# Fitting a Minibinder to a DUF4296 Protein

How can a small helical protein cover exposed hydrophobic side chains while also accommodating the charges among them? That is the problem posed by this site on a DUF4296 domain-containing protein from Prevotellaceae, where leucines, valines and tyrosines lie beside acidic and basic residues.

Target sequence: MKRILFILILLCEWGISLSAQEVYQEIMRLSKKVAEDKSKDLETRKVATFKVDELKYMAMKTRELMSDSTVRVLDVQAYAMYDFVNLFLRRLGEAKKKSAKEAVIARFRAASINNSRFNDMDHDLVLSYYDNSNYLTRFSLDTDWVKALAEIRSQR

Starting binder, 63 residues long: ESLEEKAERLAREIAALKPLVAKLEALADKNPGNTEIHAAFEAARDLRMRVILEYRETVEKLQ

Folding the sequences together gives this model.
């Protein structure tokens, strides 16, 4: 208590206002900016749209199922999702053959679906991107991104 | 370095990175085709987010 209060006072004296969800909010702001930028190609904008919808989903489920004392978990999951998607796009770009690209897609989709976070039974919502062939980011909204990212990293 | 000293260092880094990230974003917005500027912006932004996560982890250990 006293140590945390002291650190918060130091942040205020340095002119810092650190939101409890600052990482989440920054990823949301960036994702919305990209999704709305008509100078970006359609696939880039659709990936950004996925990130916006995923961030909305995880925040909704966190409020429904977890206490406010777990707010930092939202920032951790938001960053893990962001990192997972960036890694996916990088490996997809590095894969030169169609079969290699298909393998990257299959591995990341599997890592998403195999690591449910909330066991959400609203499959129409949860699988809306996973079952949508118009999207490159065909992942479950109900993904534990920390576990999914760890699974991908353990494979290479 | 103690956990308290680490938390103080990370807090200073978060503060110092904020104007840098903002400046790089503005520069990237003015130069949409300059891949070096965009990479620098993205790296600085990603670094600041990671430092924030590490700061919170450090503060949790002080409890």
């Amino acid at each position: 208590m006293k140590r945390i209060l002291f650190i918060l006072i130091l942040l205020c004296e340095w002119g810092i206002s650190l939101s409890a969800q600052e990482v989440y909010q920054e990823i949301m702001r960036l994702s919305k900016k990209v999704a709305e930028d008509k100078s970006k190609d359609l696939e880039t904008r659709k990936v950004a749209t996925f990130k916006v919808d995923e961030l909305k989903y995880m925040a909704m489920k966190t409020r429904e199922l977890m206490s406010d004392s777990t707010v930092r978990v939202l920032d951790v999951q938001a960053y893990a999702m962001y990192d997972f998607v960036n890694l996916f796009l990088r490996r997809l770009g590095e894969a030169k053959k169609k079969s290699a690209k298909e393998a990257v897609i299959a591995r990341f989709r599997a890592a998403s679906i195999n690591n449910s976070r909330f066991n959400d039974m609203d499959h129409d919502l949860v699988l809306s991107y996973y079952d949508n062939s118009n999207y490159l980011t065909r992942f479950s909204l109900d993904t534990d991104w920390v576990k999914a990212l760890a699974e991908i990293r353990s494979q290479r | 370095e103690s956990l308290e000293e680490k938390a103080e260092r990370l807090a200073r880094e978060i503060a110092a990175l904020k104007p840098l990230v903002a400046k790089l974003e503005a520069l990237a917005d003015k130069n949409p085709g300059n891949t070096e500027i965009h990479a620098a912006f993205e790296a600085a932004r990603d670094l600041r987010m990671r430092v924030i996560l590490e700061y919170r982890e450090t503060v949790e250990k002080l409890q």

Nothing here is measured in a lab: both structures and outcomes are computed predictions. All substitutions are in the binder, and each variant is compared with the baseline, the best design so far.

## 1. E60D

Q: E60, on helix 2, forms a salt bridge with target R72. Is E60D worth making?

A: Not for binding; little change is expected. Aspartate keeps the bridge and rests against target R72, so the shorter acid apparently suffices. The starting design remains the baseline.

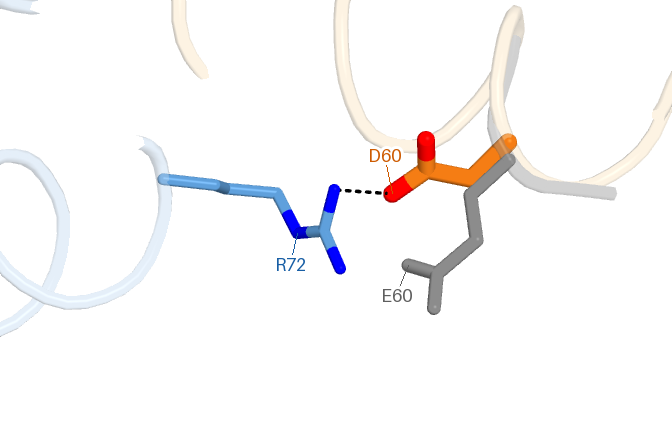
E60D beside target R72, with the old side chain in gray, the new one in orange and the target in blue. Here and below, any dashes link polar atoms that lie close in one sampled model; the description keeps to bonds found in a majority of the models.

## 2. V21S

Q: V21, on helix 1, has no consistent target contact. Is V21S a gain, a loss or neutral for binding?

A: A predicted gain. The smaller, polar serine also stays off the target, so contacts do not explain the improvement. V21S joins the baseline.

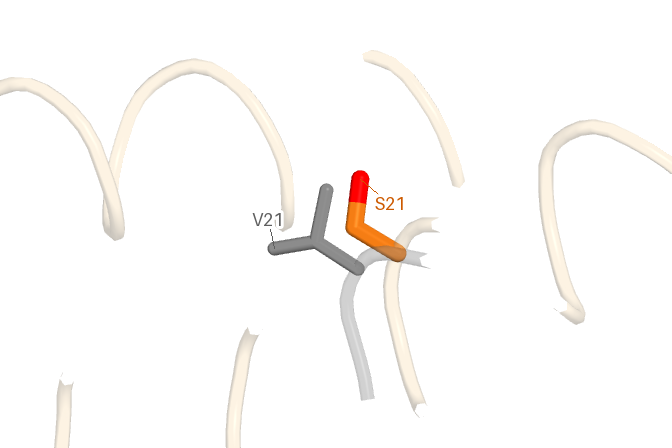
V21S, with no target residue near enough to draw.

## 3. E25D/R48E/L53E

Q: E25, on helix 1, pairs with target R29 and K33 while lying near target E26. On helix 2, R48 pairs with target E22, and L53 nestles against target V23, D75, V76 and Y79. Does E25D/R48E/L53E hurt binding?

A: Yes, a large loss is predicted. No reliable complex emerges. New acids facing target E22 and D75 may be repelled, though no substitution is tested alone.

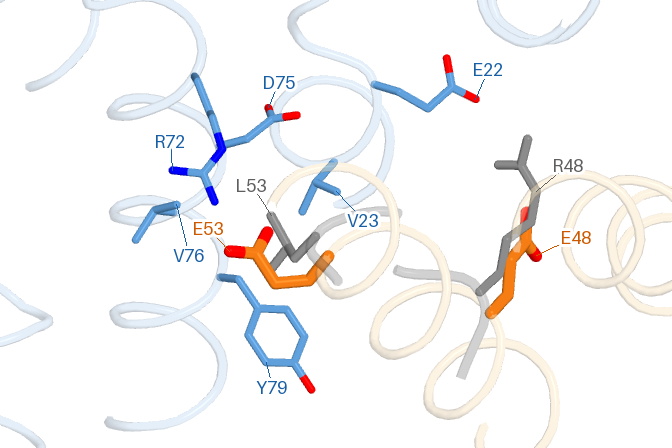
L53E and R48E overlaid on the baseline pose, near target E22, V23, D75 and Y79.

## 4. P19V

Q: P19, on helix 1, makes no lasting contact with the target. Is P19V worthwhile?

A: Not for binding, which is predicted to stay level. Valine makes no lasting contact either. Binder E25 no longer sits near the like charge of target E26, without evident benefit.

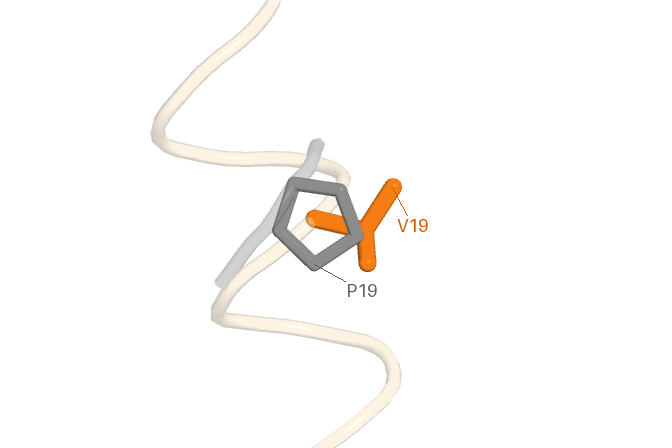
P19V, with no target residue within drawing range.

## 5. E4H/R50I/Q63R

Q: E4, on helix 1, grazes target L5; R50, on helix 2, leans on target Y79; and the terminal Q63 has no regular partner. Is E4H/R50I/Q63R a gain, a loss or neutral?

A: A predicted loss. H4 meets target F6 and I50 keeps target Y79, while R63 approaches target R72. Repulsion between the arginines may contribute, but its effect is not isolated.

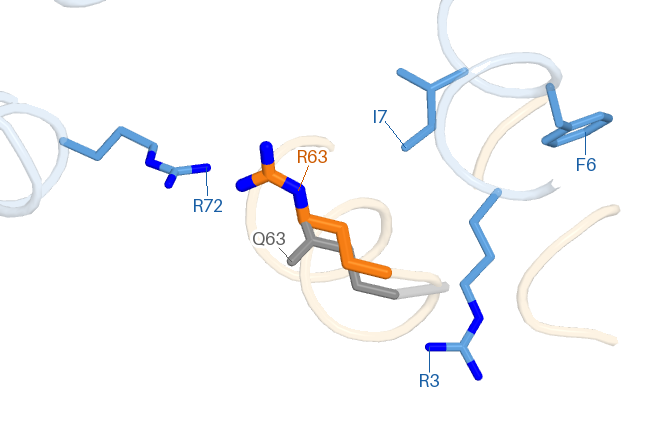
Q63R with target R3, F6, I7 and R72.

## 6. R56I

Q: R56, on helix 2, hydrogen-bonds to the target backbone at S19 and A20, rests on that alanine, and pairs with target D75. Does R56I hurt binding?

A: Yes, predicted binding falls. Isoleucine trades those interactions for contact with target R72, and binder V59 picks up target I7. A purely hydrocarbon side chain probably suits this polar spot poorly.

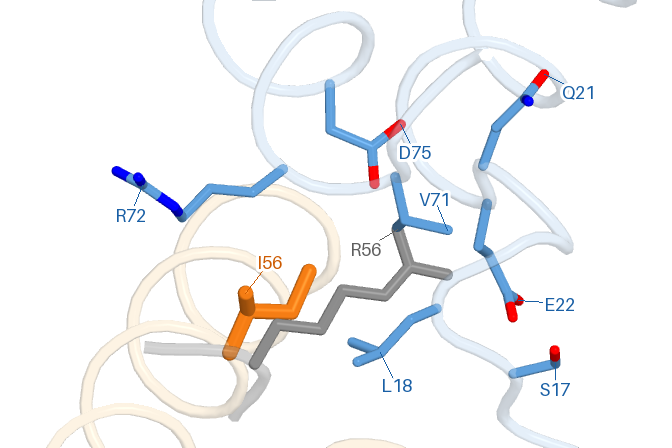
R56I with target residues including Q21, R72 and D75.

## 7. R48M/M49R/E60P

Q: Along helix 2, R48 pairs with target E22, M49 lies among target V23, E26, I27, Y79 and Y82, and E60 pairs with target R72. Is R48M/M49R/E60P worth trying?

A: Probably not; binding is predicted to fall sharply. The binder's placement becomes uncertain. Lost salt bridges, a charge in a largely hydrophobic patch and a helix-disrupting proline are all plausible causes.

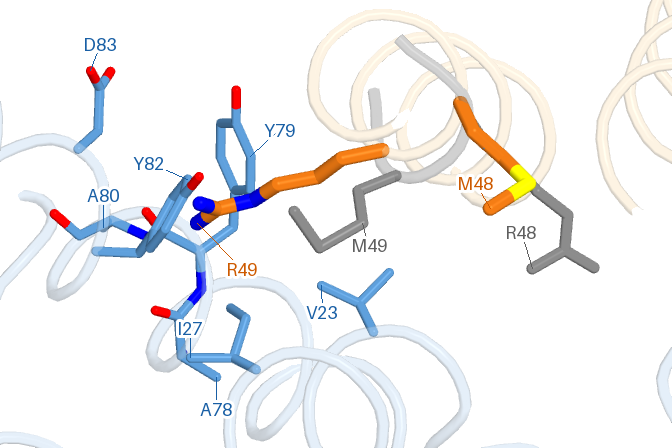
M49R and R48M overlaid on the baseline pose, near target V23, I27, Y79 and Y82.

## 8. Y55I

Q: Y55, on helix 2, has no persistent target contact in this baseline. How should Y55I be labelled: gain, loss or neutral?

A: Loss, by prediction. I55 touches target L11, and binder I14, A15 and L62 gain contacts with target I16, W14 and I4, respectively. These additions leave the decline unexplained.

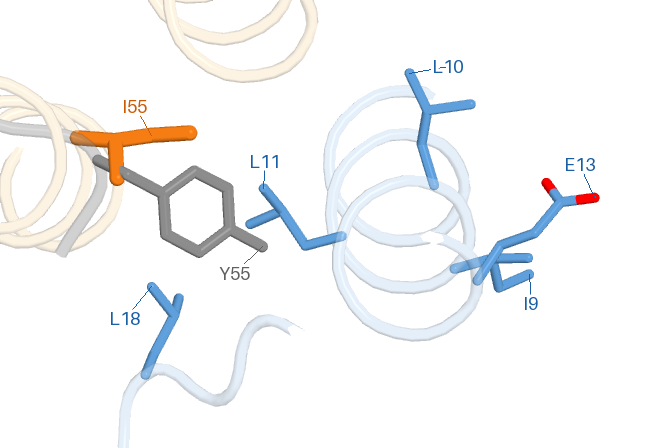
Y55I with target I9, L10, L11, E13 and L18.

## 9. L53I

Q: L53, on helix 2, sits against target V23, D75, V76 and Y79. Does L53I hurt binding?

A: Yes, the predicted loss is large. Isoleucine misses target V76 while keeping the other neighbors, and binder R56 stops resting on target A20. Since these isomers are similarly hydrophobic, shape probably matters: isoleucine branches closer to the backbone.

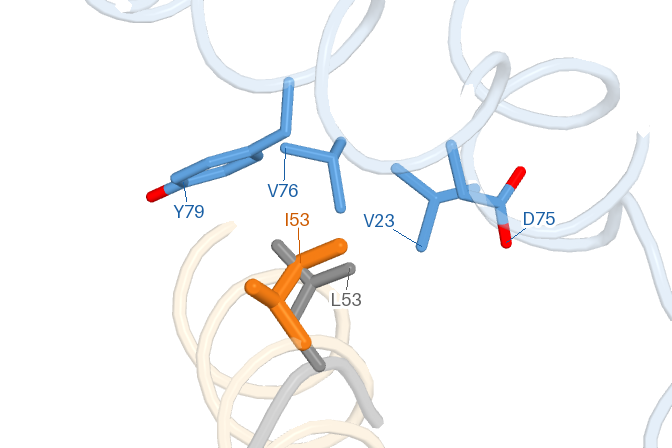
L53I among target V23, D75, V76 and Y79.

## 10. A15Y/F41I/Q63F

Q: A15, on helix 1, contacts target I16; F41, on helix 2, brushes target L30; and Q63 lacks a stable partner. Would A15Y/F41I/Q63F pay off?

A: Probably not; much weaker binding is expected. There is no dependable arrangement to inspect. Tyrosine might crowd the space that alanine occupies, but the other substitutions could equally be responsible.

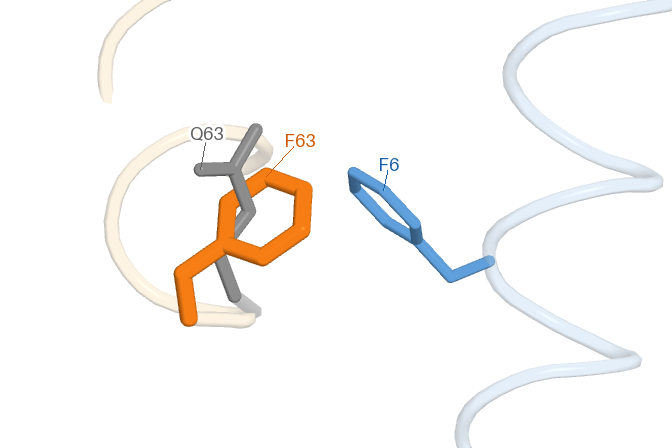
Q63F overlaid on the baseline pose, beside target F6.

## 11. A11V/R48N/L62K

Q: A11, on helix 1, lightly touches target I16. On helix 2, R48 pairs with target E22 and L62 skims target I9. Is A11V/R48N/L62K a gain, a loss or neutral?

A: A large predicted loss. The binder cannot be placed reliably. Asparagine lacks the charge to pair with target E22, which may matter alongside valine's added bulk and lysine's added charge.

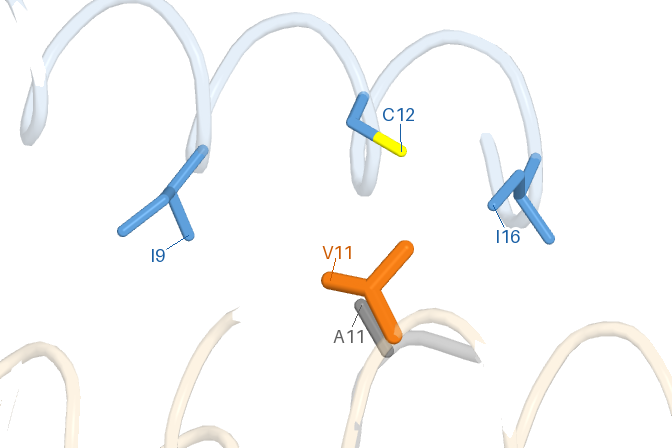
A11V overlaid on the baseline pose, near target I9, C12 and I16.

## 12. F41T/M49R/R50L

Q: On helix 2, F41 grazes target L30, M49 occupies the patch around target V23, I27 and Y79, and R50 also meets that tyrosine. Does F41T/M49R/R50L hurt binding?

A: Yes, severely, according to the prediction. The complex is too uncertain to reveal contacts. Both variants carrying M49R fare badly, suggesting that this patch resists arginine, although neither isolates it.

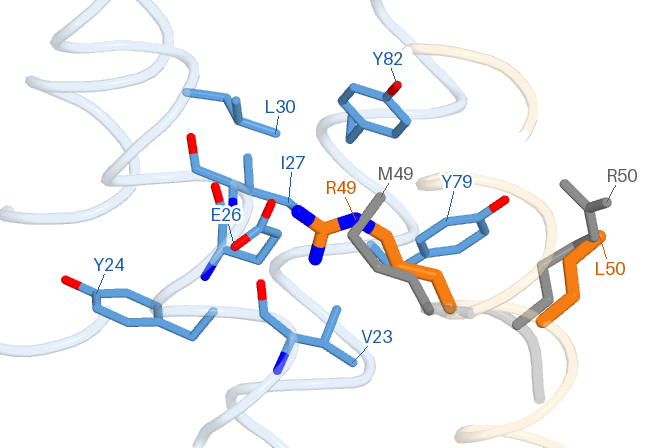
M49R and R50L overlaid on the baseline pose, near target V23, I27, Y79 and Y82.

## 13. I52W

Q: I52, on helix 2, lies against target E22 and V23. Is I52W worth making?

A: Probably not; a steep drop in binding is predicted. Tryptophan adds target L18, and binder R48 gains a bridge to target E26. However, binder R56 loses its packing against target A20 and its bridge to target D75. The bulky ring seems to disturb the neighboring fit.

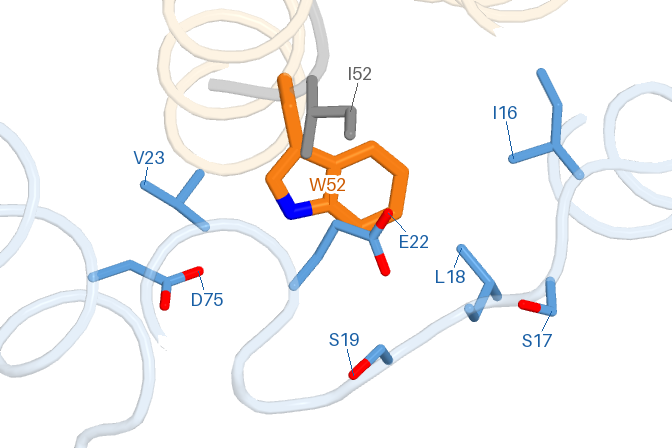
I52W with target residues including L18, E22, V23 and D75.

## 14. M49L

Q: M49, on helix 2, touches target V23, E26, I27, Y79 and Y82. Does M49L count as a gain, a loss or neutral?

A: A loss in predicted binding. Leucine keeps the same partners, and binder D46 gains a hydrogen bond to target Y79. Yet binder I52 loses target E22, and binder L53 loses target V76. Flexible, unbranched methionine may let its neighbors settle better.

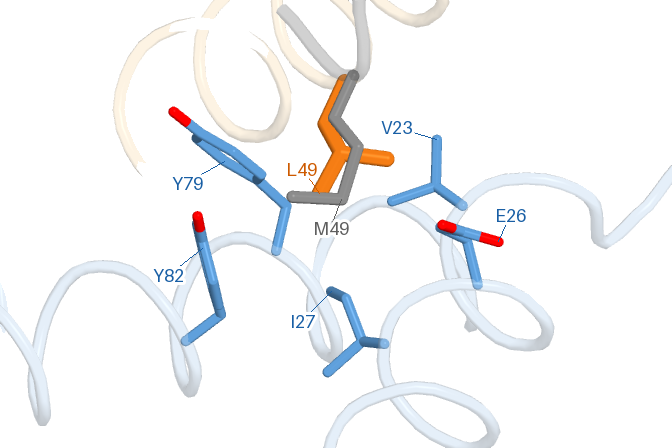
M49L among target V23, E26, I27, Y79 and Y82.

## 15. E25H/R56V/L62I

Q: E25 pairs with target R29 and K33, R56 engages target S19, A20 and D75, and L62 just reaches target I9. Does E25H/R56V/L62I, spanning both helices, hurt binding?

A: Yes, modelled binding is far weaker. No trustworthy placement results. Removing salt bridges from both helices may be responsible, and valine, like isoleucine earlier, offers no polar group at binder position 56.

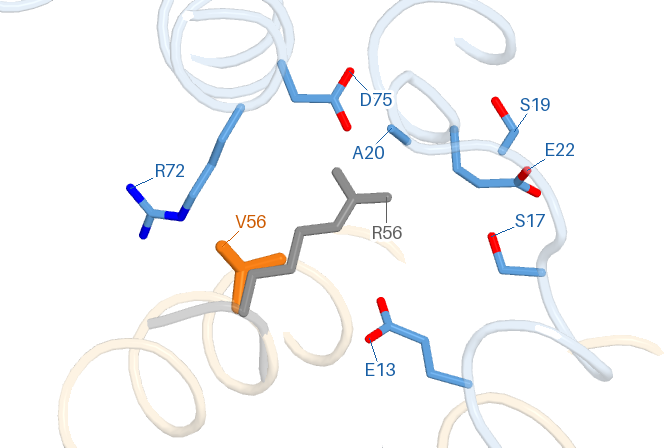
R56V overlaid on the baseline pose, near target S19, A20, R72 and D75.

## 16. E42D/R45F/V51K

Q: On helix 2, R45 touches target L30 and hydrogen-bonds to target Y82, while E42 and V51 have no consistent partners. Is E42D/R45F/V51K worthwhile?

A: Probably, yes. A large gain in binding is predicted. F45 lies against target E26, I27, L30 and Y82, D42 grazes target Y82, and K51 stays off the target. Binder D46 switches its hydrogen bond from target Y82 to Y79, binder M49 releases target I27, and binder E25 is no longer close to target E26.

The aromatic ring plausibly covers this largely hydrophobic surface better than arginine, but its contribution is not isolated. All three substitutions join the baseline.

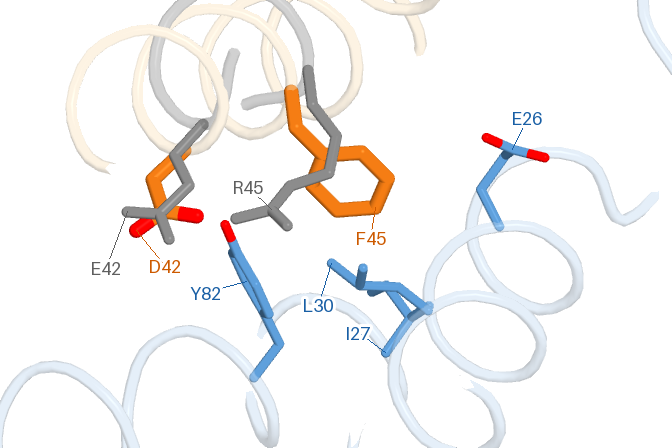
R45F and E42D with target E26, I27, L30 and Y82.

## 17. R56H

Q: R56, on helix 2, still hydrogen-bonds to the backbone of target S19 and A20 and pairs with target D75. Is R56H a gain, a loss or neutral?

A: Neutral, as predicted binding hardly moves. Histidine only brushes target S19 and A20, while binder A15 gains target W14 and binder R48 bridges to target E26. These contacts may compensate, or polar histidine may suit the spot better than isoleucine, though the baselines differ. R56 stays.

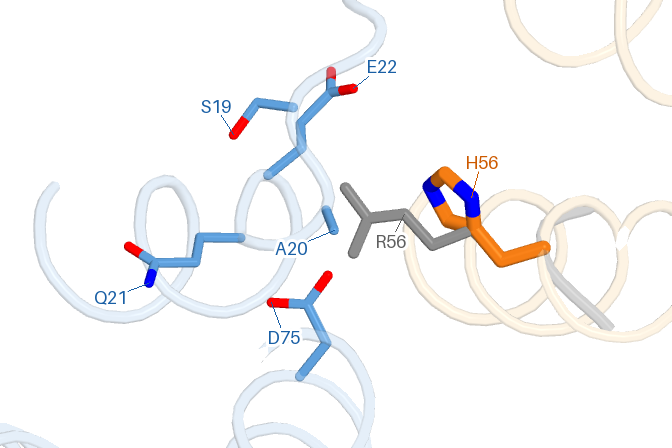
R56H with target S19, A20, Q21, E22 and D75.

## 18. M49F/Y55D/L62V

Q: On helix 2, M49 now contacts target V23, E26 and Y79, Y55 meets target L11 and L18, and L62 rests on target R3. Does M49F/Y55D/L62V hurt binding?

A: Yes, a large loss is expected. F49 keeps methionine's partners, but D55 and V62 lose hold of the target. The binder shifts, with D46 leaving target Y82 and L53 leaving target V23. Crowding by the ring and lost hydrophobic contact may both contribute.

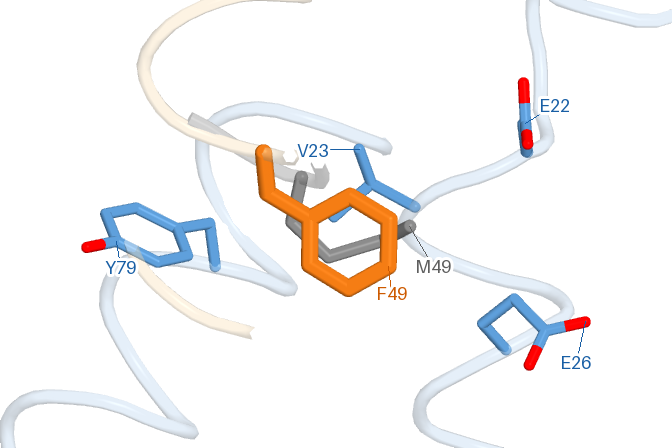
M49F with target E22, V23, E26 and Y79.

## What this target wants from a binder

The best design carries V21S/E42D/R45F/V51K. It is predicted to bind far better than the start, with a confidently modelled interface.

Final sequence: ESLEEKAERLAREIAALKPLSAKLEALADKNPGNTEIHAAFDAAFDLRMRKILEYRETVEKLQ

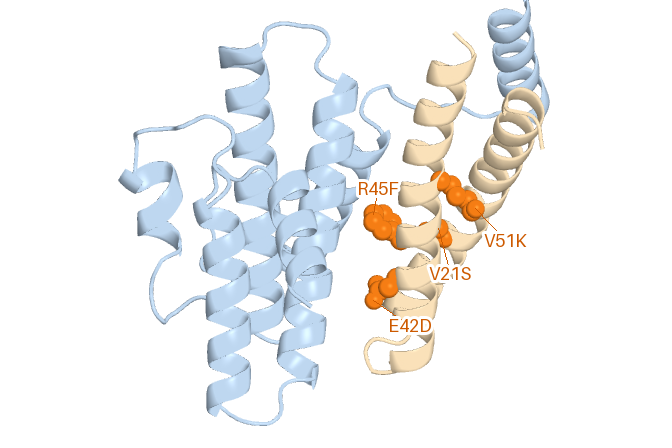
The final complex, with the target in pale blue, the binder in pale orange and the substituted side chains as orange spheres.

The predictions favor a closely fitted hydrophobic stripe along binder helix 2: methionine at 49, isoleucine at 52 and leucine at 53, gathered around target V23. Phenylalanine at 45, introduced with D42 and K51, extends it over target I27, L30 and Y82. Binder S21 is favored over valine and Y55 over isoleucine, for reasons the contacts leave open.

Around the stripe, the favored design matches charges: binder E25 and D29 face target K33, binder R48 faces target E22, and binder R56 faces target D75. Either acid at binder position 60 serves target R72, and histidine is tolerated at 56.

The predictions argue against isoleucine at binder position 53 or 56, leucine at 49 and tryptophan at 52. Combined variants also suggest, less firmly, avoiding charges at 49 and 53 and keeping the positive charge at 48.